# Side-chain swaps in a nanobody against an MpsC domain protein

The target was the Na+-translocating membrane potential-generating system MpsC domain-containing protein from Chloroflexota.

Target sequence: MTKKTRSEMEDEFSKAMIRFEKDYFGRGSVEARTYILHDMILVRLRGILTPAEQTLAESREGMLMVKDTRRQLFETARPHLVEMVRQITGARMISLHSDMSTSSGERIVVLIVDTNLSNPG

Starting nanobody, numbered sequentially rather than by an antibody scheme: QVQLVESGGGLVQAGGSLRLSCAASGSISSILLMGWYRQAPGKQRDFLAVINNNGSAYYADSVKGRFTISRDNAKNTAYLQMNSLKVEDTAVYYCAALVLEYGQYLYWGQGTQVTVSS

Predicted starting complex, target first:
């Protein structure tokens, strides 16, 4: 296992999540910021809505469907996230929590792991 | 490239029913959502209904209870069953599909005319 600082893991995770968004959702201009807080990896993604999704989100029902569809796609991508956590941190992913705001074009992703990453002692 | 072709439009008396179909063809790897919209002359395009690939659907309040969206994933086809039609339902009806390929594209059909006479 390669030793990494918390800051290095945060940076690698941010870059990996940008590639993940591009690969699964086709959005290439995403900003990501990662915070590791004990056993929690929190990722804030900005700029995630595509023009197609913006059109659908113009109605309340379309907005709800965009959110539902993104959640379903995110769940199908779960194995990729499991591997990302293992490769970057060496920890095992326990649970995944995410939601998005169509009004701000943001997604919050919280990954719970089996290890305290912010104080490796 | 995905192409959407609507069918089933036409002239119907108020209180009648029509069933619209939207067949998708082309490079169809994953159609995430299919939906129906309509546009009357001089008006903005109105959302009607949307359905995902597991069958969950949402409806605009104006058509809830009268219209039913469904899809046949094996045929890449969505349907709009329209009952209790009113004169104000007269419009061009458009199918839309959200496809997961190279940035998620929203494709539109050419439209089919529905005319409801009193």

All structures and binding effects described here were computed and would need experiments to confirm them.

## Design 1: p.Leu33Ser + p.Leu98Asp

These swaps were predicted to weaken binding greatly relative to the starting baseline. Binder Leu33 in CDR1 had rested against target Met65, and binder Leu98 in CDR3 against target Leu56. The variant could not be placed reliably, plausibly because small polar or charged side chains suited that hydrophobic surface poorly.

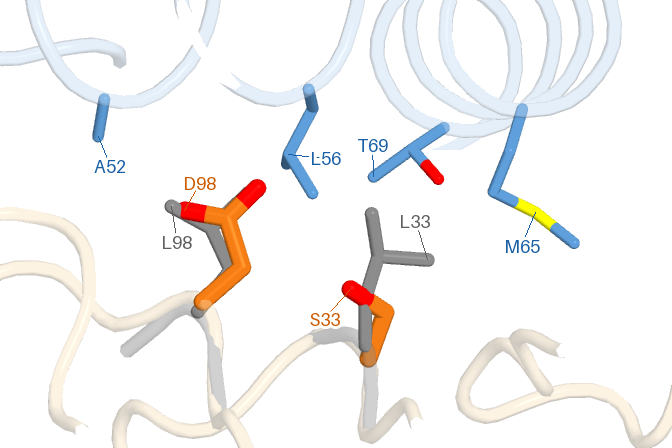
The p.Leu33Ser + p.Leu98Asp swaps are overlaid on the earlier pose, with old side chains gray, new ones orange, and target Ala52, Leu56, Met65 and Thr69 blue. In every panel, a dashed line is a polar contact in that particular model; the text counts only contacts that most of the models share.

## Design 2: p.Leu32Phe + p.Tyr58Leu

Predicted binding was sharply reduced, and no dependable pose emerged. Binder Leu32 had touched target Thr69 and Leu73, while Tyr58 in CDR2 had covered target Glu61, Leu64 and Met65 and hydrogen-bonded to Asp68. Leucine could not supply that bond, although the bulkier Phe32 may also have contributed.

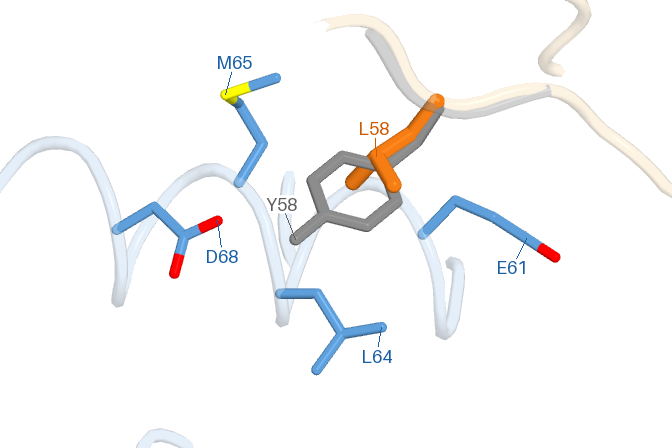
The p.Tyr58Leu swap is overlaid on the earlier pose beside target Glu61, Leu64, Met65 and Asp68.

## Design 3: p.Gly103Asn + p.Tyr105Thr

Predicted binding was essentially unchanged, so the baseline stayed. In CDR3, Asn103 gained a hydrogen bond to target Gly26, but through backbone atoms rather than its new side chain. Binder position 105 only grazed target Ala52 with either residue, suggesting little direct role.

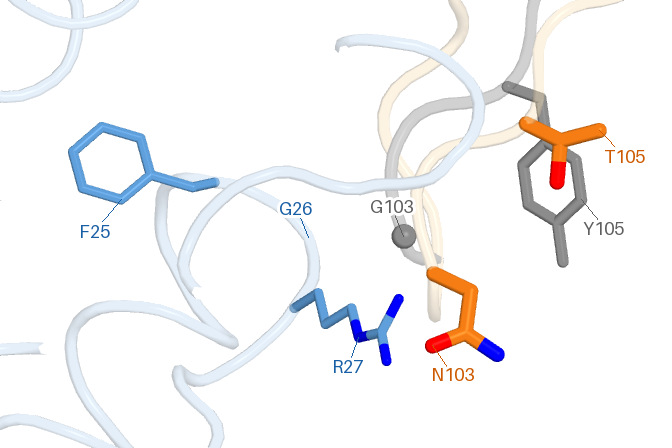
The p.Gly103Asn + p.Tyr105Thr swaps appear with target Phe25, Gly26 and Arg27.

## Design 4: p.Tyr58Arg + p.Leu100Ile

This pair was predicted to strengthen binding and became the baseline. Binder Arg58 kept tyrosine's packing and formed salt bridges with target Glu61 and Asp68, its long stem and positive tip matching a helix both hydrophobic and acidic. In CDR3, Leu100 had only brushed target Tyr24 and Leu73, whereas isoleucine settled against target loop residues Phe25 and Gly26. Either swap could have supplied the gain.

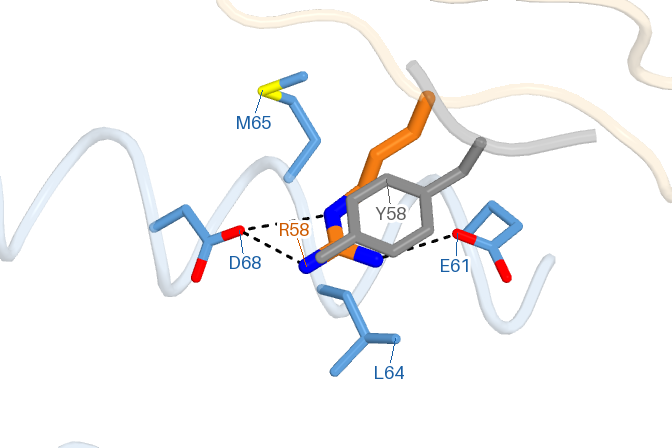
The p.Tyr58Arg swap appears with target Glu61, Leu64, Met65 and Asp68.

## Design 5: p.Leu33Ile + p.Asn54Gly

Predicted binding improved, and both swaps were carried forward. Binder Leu33 had contacted target Met65 and Thr69; isoleucine, branching nearer the backbone, also reached Leu56 and Val66. Binder Gly54 gave up asparagine's hydrogen bond to target Gln72. Fuller packing, or glycine's freedom in CDR2, may have outweighed that loss.

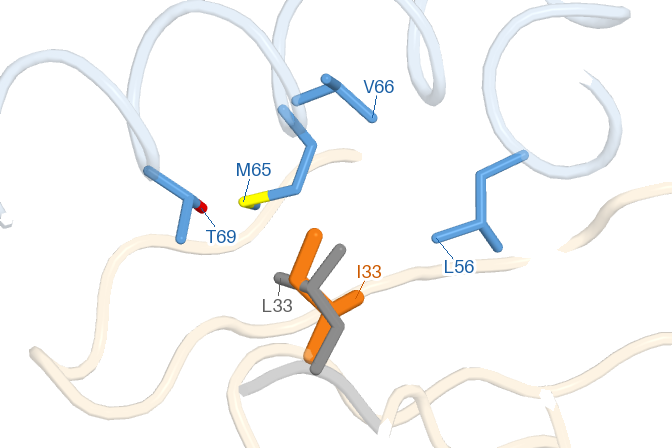
The p.Leu33Ile swap appears with target Leu56, Met65, Val66 and Thr69.

## Design 6: p.Ile33Leu + p.Arg58Met

A large reduction in predicted binding followed, leaving the pose uncertain. Methionine could not replace binder Arg58's salt bridges to target Glu61 and Asp68. Because earlier baselines had accommodated Leu33, the swap at 58 seemed the likelier main cause, though isoleucine's broader packing was also at stake.

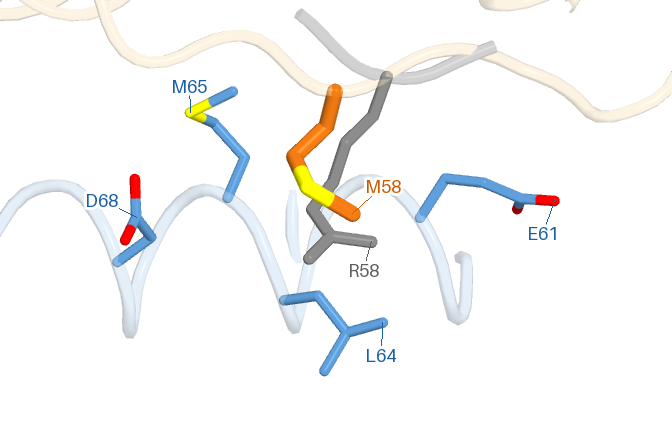
The p.Arg58Met swap appears with target Glu61, Leu64, Met65 and Asp68.

## Design 7: p.Ile100Arg + p.Gly103Arg

The arginines were predicted to weaken binding. Binder position 100 exchanged packing against target Phe25 for a hydrogen bond to the Tyr24 backbone. Binder position 103, formerly skimming target Gly26, now skimmed the positively charged Arg27. Hydrophobic contact had apparently been traded for charges without acidic partners.

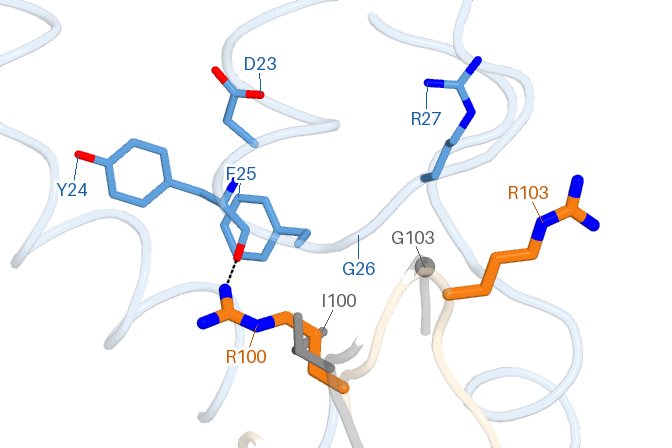
The p.Ile100Arg + p.Gly103Arg swaps appear with target Asp23 through Arg27.

## Design 8: p.Leu32Glu + p.Arg58Tyr

These swaps left predicted binding about the same and were not kept. Binder Glu32 retained contact with target Leu73 and added Thr69. Binder Tyr58 preserved the helix packing, with a hydrogen bond to target Asp68 replacing the salt bridges. Tyrosine thus appeared workable, although the swaps could have offset each other.

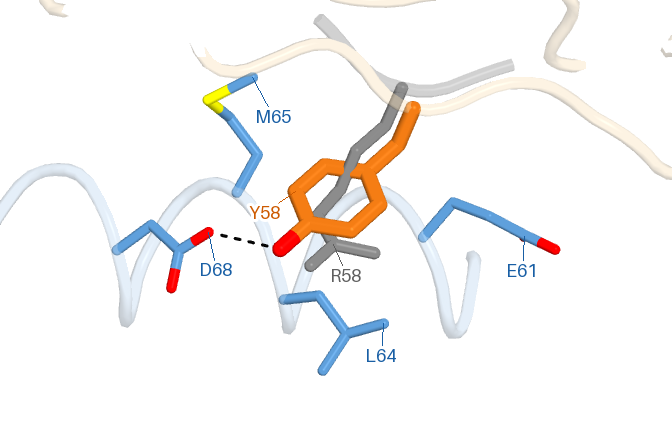
The p.Arg58Tyr swap appears with target Glu61, Leu64, Met65 and Asp68.

## Design 9: p.Asn52Tyr + p.Gly54Ser

Predicted binding fell steeply. Asn52 in CDR2 had nestled against target Met65 and Thr69, hydrogen-bonding to Thr69 and Gln72, while binder Gly54 hardly met the target. An aromatic ring may have crowded this site, or serine restricted the loop, but no reliable pose was available to distinguish these explanations.

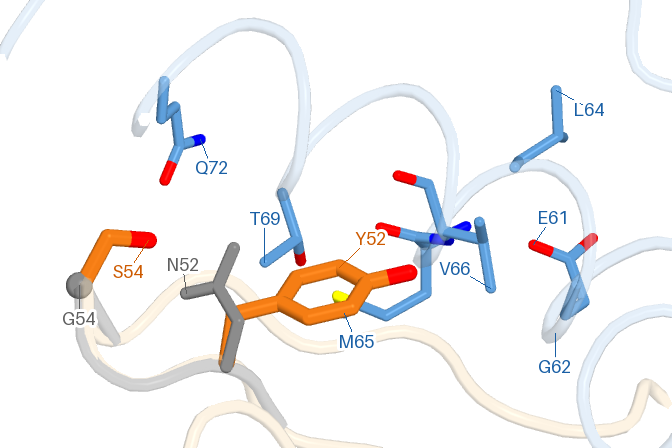
The p.Asn52Tyr + p.Gly54Ser swaps are overlaid on the earlier pose near target Met65, Thr69 and Gln72.

## Design 10: p.Arg58Gln + p.Ile100Phe

This combination was predicted to weaken binding. Neutral binder Gln58 still lay against target Glu61 and Leu64 but lost the salt bridges and the Met65 contact. Binder Phe100 maintained contact with target Phe25 and added Gly26, so the losses at 58 offered the clearer explanation.

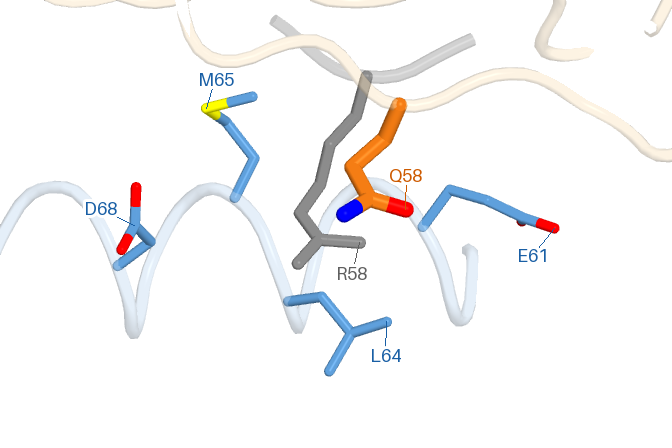
The p.Arg58Gln swap appears with target Glu61, Leu64, Met65 and Asp68.

## Design 11: p.Asn52Leu + p.Ile100Gln

Predicted binding was greatly reduced, and the complex could not be modelled with confidence. Leucine approximated binder Asn52 in size but lacked its capacity to hydrogen-bond with target Thr69 and Gln72. Glutamine put a polar amide where binder Ile100 had met target Phe25. Either mismatch could have mattered.

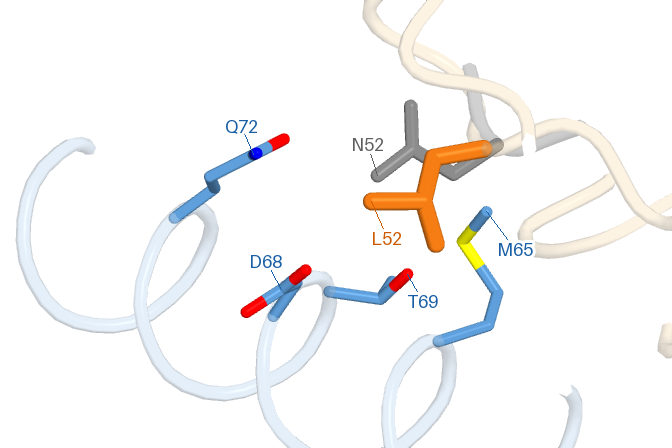
The p.Asn52Leu swap is overlaid on the earlier pose beside target Met65, Asp68, Thr69 and Gln72.

## Design 12: p.Ile33Val + p.Tyr105Leu

Weaker binding was predicted. Binder Val33, a carbon smaller than isoleucine, kept target Leu56, Met65 and Thr69 but no longer reached Val66. Binder position 105 remained marginal beside target Ala52, making reduced packing at 33 a plausible cause.

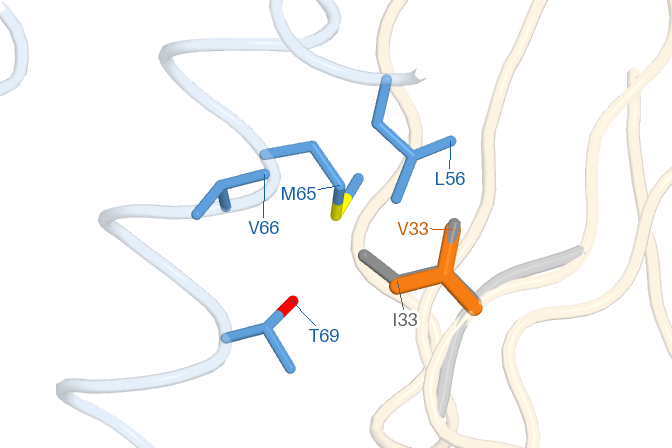
The p.Ile33Val swap appears with target Leu56, Met65, Val66 and Thr69.

## Design 13: p.Arg58Glu + p.Leu106Ser

The pair was predicted to weaken binding severely and gave no trustworthy pose. Glutamate at binder position 58 probably repelled target Glu61 and Asp68, arginine's former partners. In CDR3, serine also removed the leucine bulk that had covered target Ala52, Thr55 and Leu56.

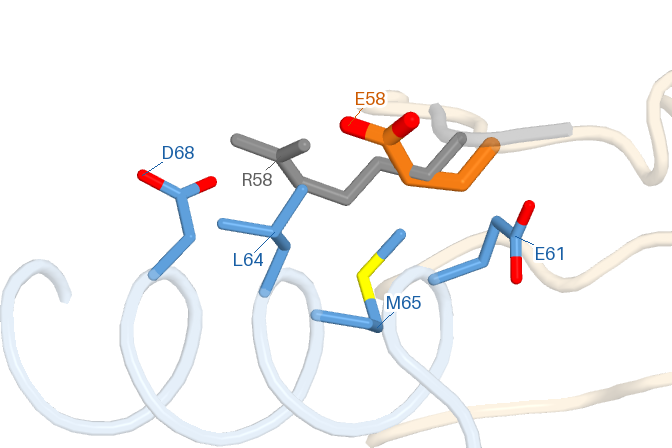
The p.Arg58Glu swap appears with target Glu61, Leu64, Met65 and Asp68.

## Design 14: p.Leu32His + p.Tyr59Glu

Predicted binding was reduced. Binder His32 preserved contact with target Leu73, and Glu59 in CDR2, like tyrosine, scarcely touched target Glu61. However, binder Arg58 lost its salt bridge to that glutamate, and binder Asp61 now lay near it, suggesting an unfavorable buildup of negative charge.

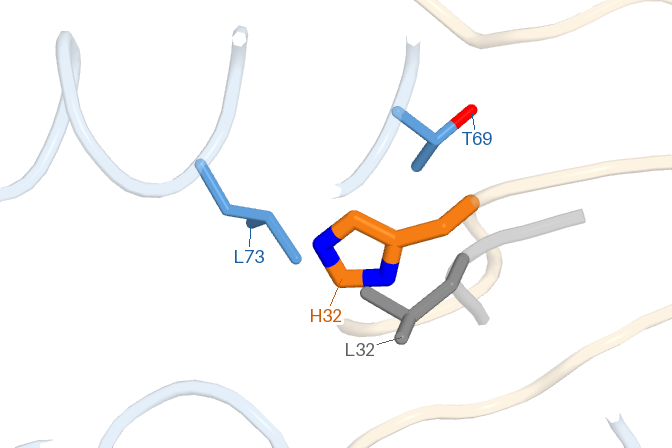
The p.Leu32His swap appears with target Thr69 and Leu73.

## Design 15: p.Leu32Arg + p.Tyr105Asn

These swaps lowered predicted binding. Binder position 32 shifted from target Leu73 to Thr69, while binder position 105 stayed peripheral. Among other rearrangements, binder Asn52 lost its packing against target Thr69, and binder Gln104 replaced Ile100 against target Phe25. The cost may therefore have been partly indirect.

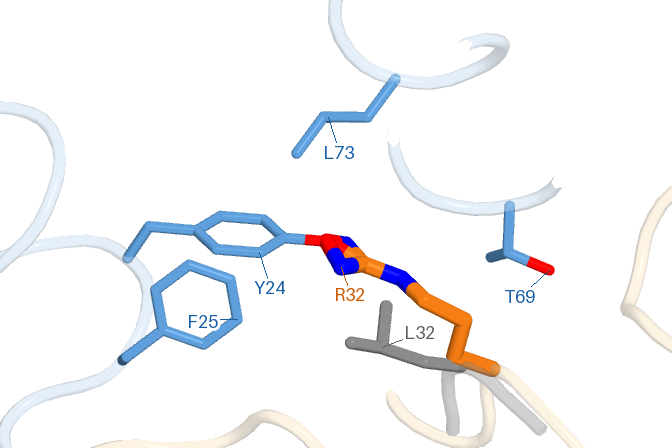
The p.Leu32Arg swap appears with target Tyr24, Phe25, Thr69 and Leu73.

## Design 16: p.Leu32Ile + p.Asn52Gln

Binding was predicted to weaken greatly. Binder Gln52 retained hydrogen bonds to target Thr69 and Gln72 but lost packing against Thr69. Binder Ile32 contacted target Thr69 instead of Leu73, and binder Ile33 lost target Leu56 and Val66. These conservative swaps may have pushed the surfaces out of register, which intact hydrogen bonds did not remedy.

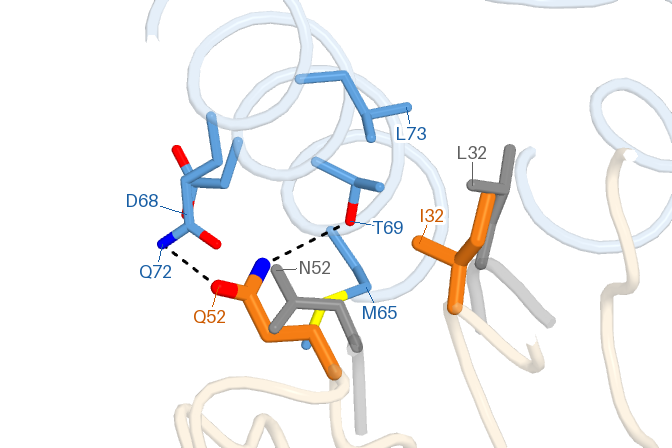
The p.Leu32Ile + p.Asn52Gln swaps appear with target Met65, Asp68, Thr69, Gln72 and Leu73.

## Design 17: p.Ser56His + p.Gly103Leu

Predicted binding declined. Unlike glycine, binder Leu103 leaned on target Phe25 and made a backbone hydrogen bond to Thr50. In CDR2, however, His56 lost serine's hydrogen bond to target Gln72, and binder Asn52 lost its bonds to target Thr69 and Gln72. Those losses apparently outweighed the CDR3 gains.

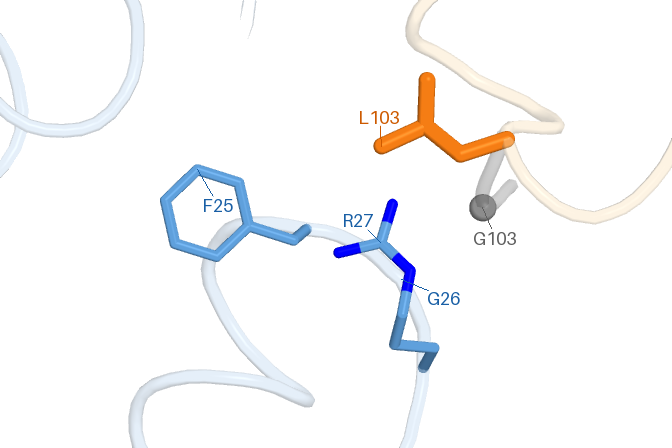
The p.Gly103Leu swap appears with target Phe25, Gly26 and Arg27, the old binder overlaid on the new pose.

## Design 18: p.Ser56Arg + p.Leu98Phe

Predicted binding was improved, making this the baseline. Binder Arg56 traded serine's bond to target Gln72 for packing and a salt bridge with Asp68, while binder Asn53 took up bonding to that glutamine. Binder Phe98 kept leucine's contacts with target Ala52 and Leu56 and extended to Glu53. Both charge pairing and the broader ring may have helped.

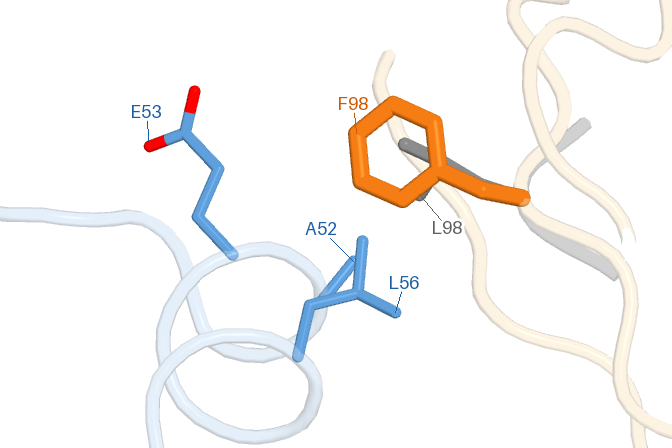
The p.Leu98Phe swap appears with target Ala52, Glu53 and Leu56.

## Design 19: p.Leu32Asn + p.Leu106Met

This pair was predicted to weaken binding. Polar binder Asn32 largely gave up leucine's packing against target Thr69 and Leu73, whereas binder Met106 retained target Ala52 and Thr55. Binder Ile100 also shifted from target Phe25 to Thr69, so lost hydrophobic contact was a plausible cause.

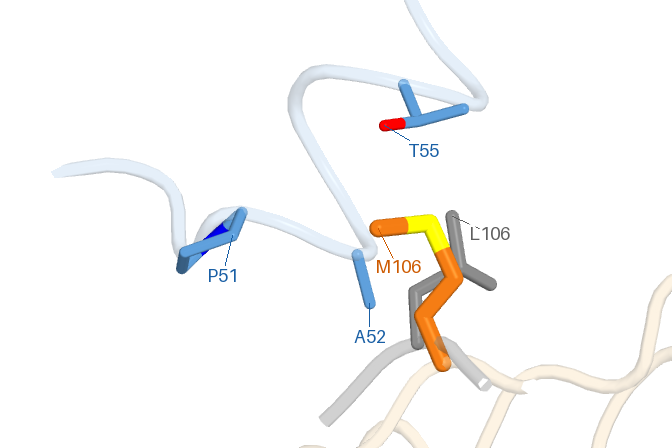
The p.Leu106Met swap appears with target Pro51, Ala52 and Thr55.

## The combined swaps: p.Leu33Ile + p.Asn54Gly + p.Ser56Arg + p.Tyr58Arg + p.Leu98Phe + p.Leu100Ile

Design 18, which inherited the swaps of designs 4 and 5, was best overall, with a confidently modelled interface and predicted binding greatly improved over the start.

Final sequence: QVQLVESGGGLVQAGGSLRLSCAASGSISSILIMGWYRQAPGKQRDFLAVINNGGRARYADSVKGRFTISRDNAKNTAYLQMNSLKVEDTAVYYCAAFVIEYGQYLYWGQGTQVTVSS

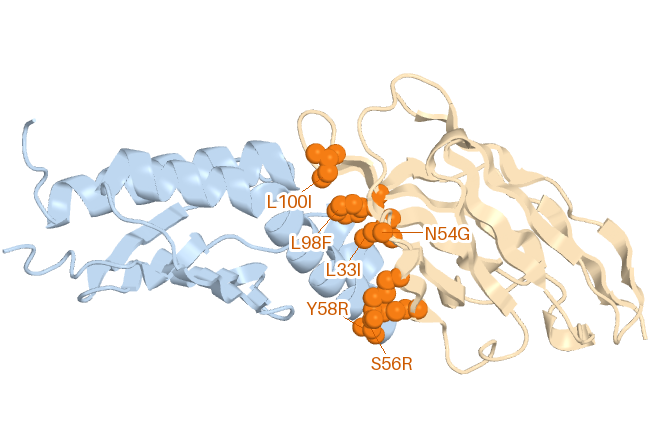
The whole final complex shows the target in pale blue, the binder in pale orange, and side chains differing from the start as orange spheres.

Because swaps came in pairs, the preferences at individual positions remained inferences. The predictions favored hydrophobic binder residues across the interface: Ile33 against target Met65 and Thr69, Phe98 against target Ala52 and Leu56, Ile100 against target Phe25, and Leu106 against target Ala52 and Thr55. Binder Leu32 covered target Thr69 and Leu73, though glutamate was tolerated there in one pairing.

For polar contacts, they favored arginines at binder positions 56 and 58 facing the target's acidic Glu61 and Asp68 patch, with tyrosine a possible alternative at 58, and compact binder Asn52 bonding to target Thr69 and Gln72. Binder Arg45, Phe47, Val50, Asn53 and Gln104 also formed part of the interface but were never varied.

The predictions disfavored designs that replaced binder Asn52, put acids at 58 or 59, made 100 polar, or placed small polar or charged residues at 33, 98 or 106. They favored a binder that kept its close hydrophobic fit and added positive charge where the target offered an acidic partner.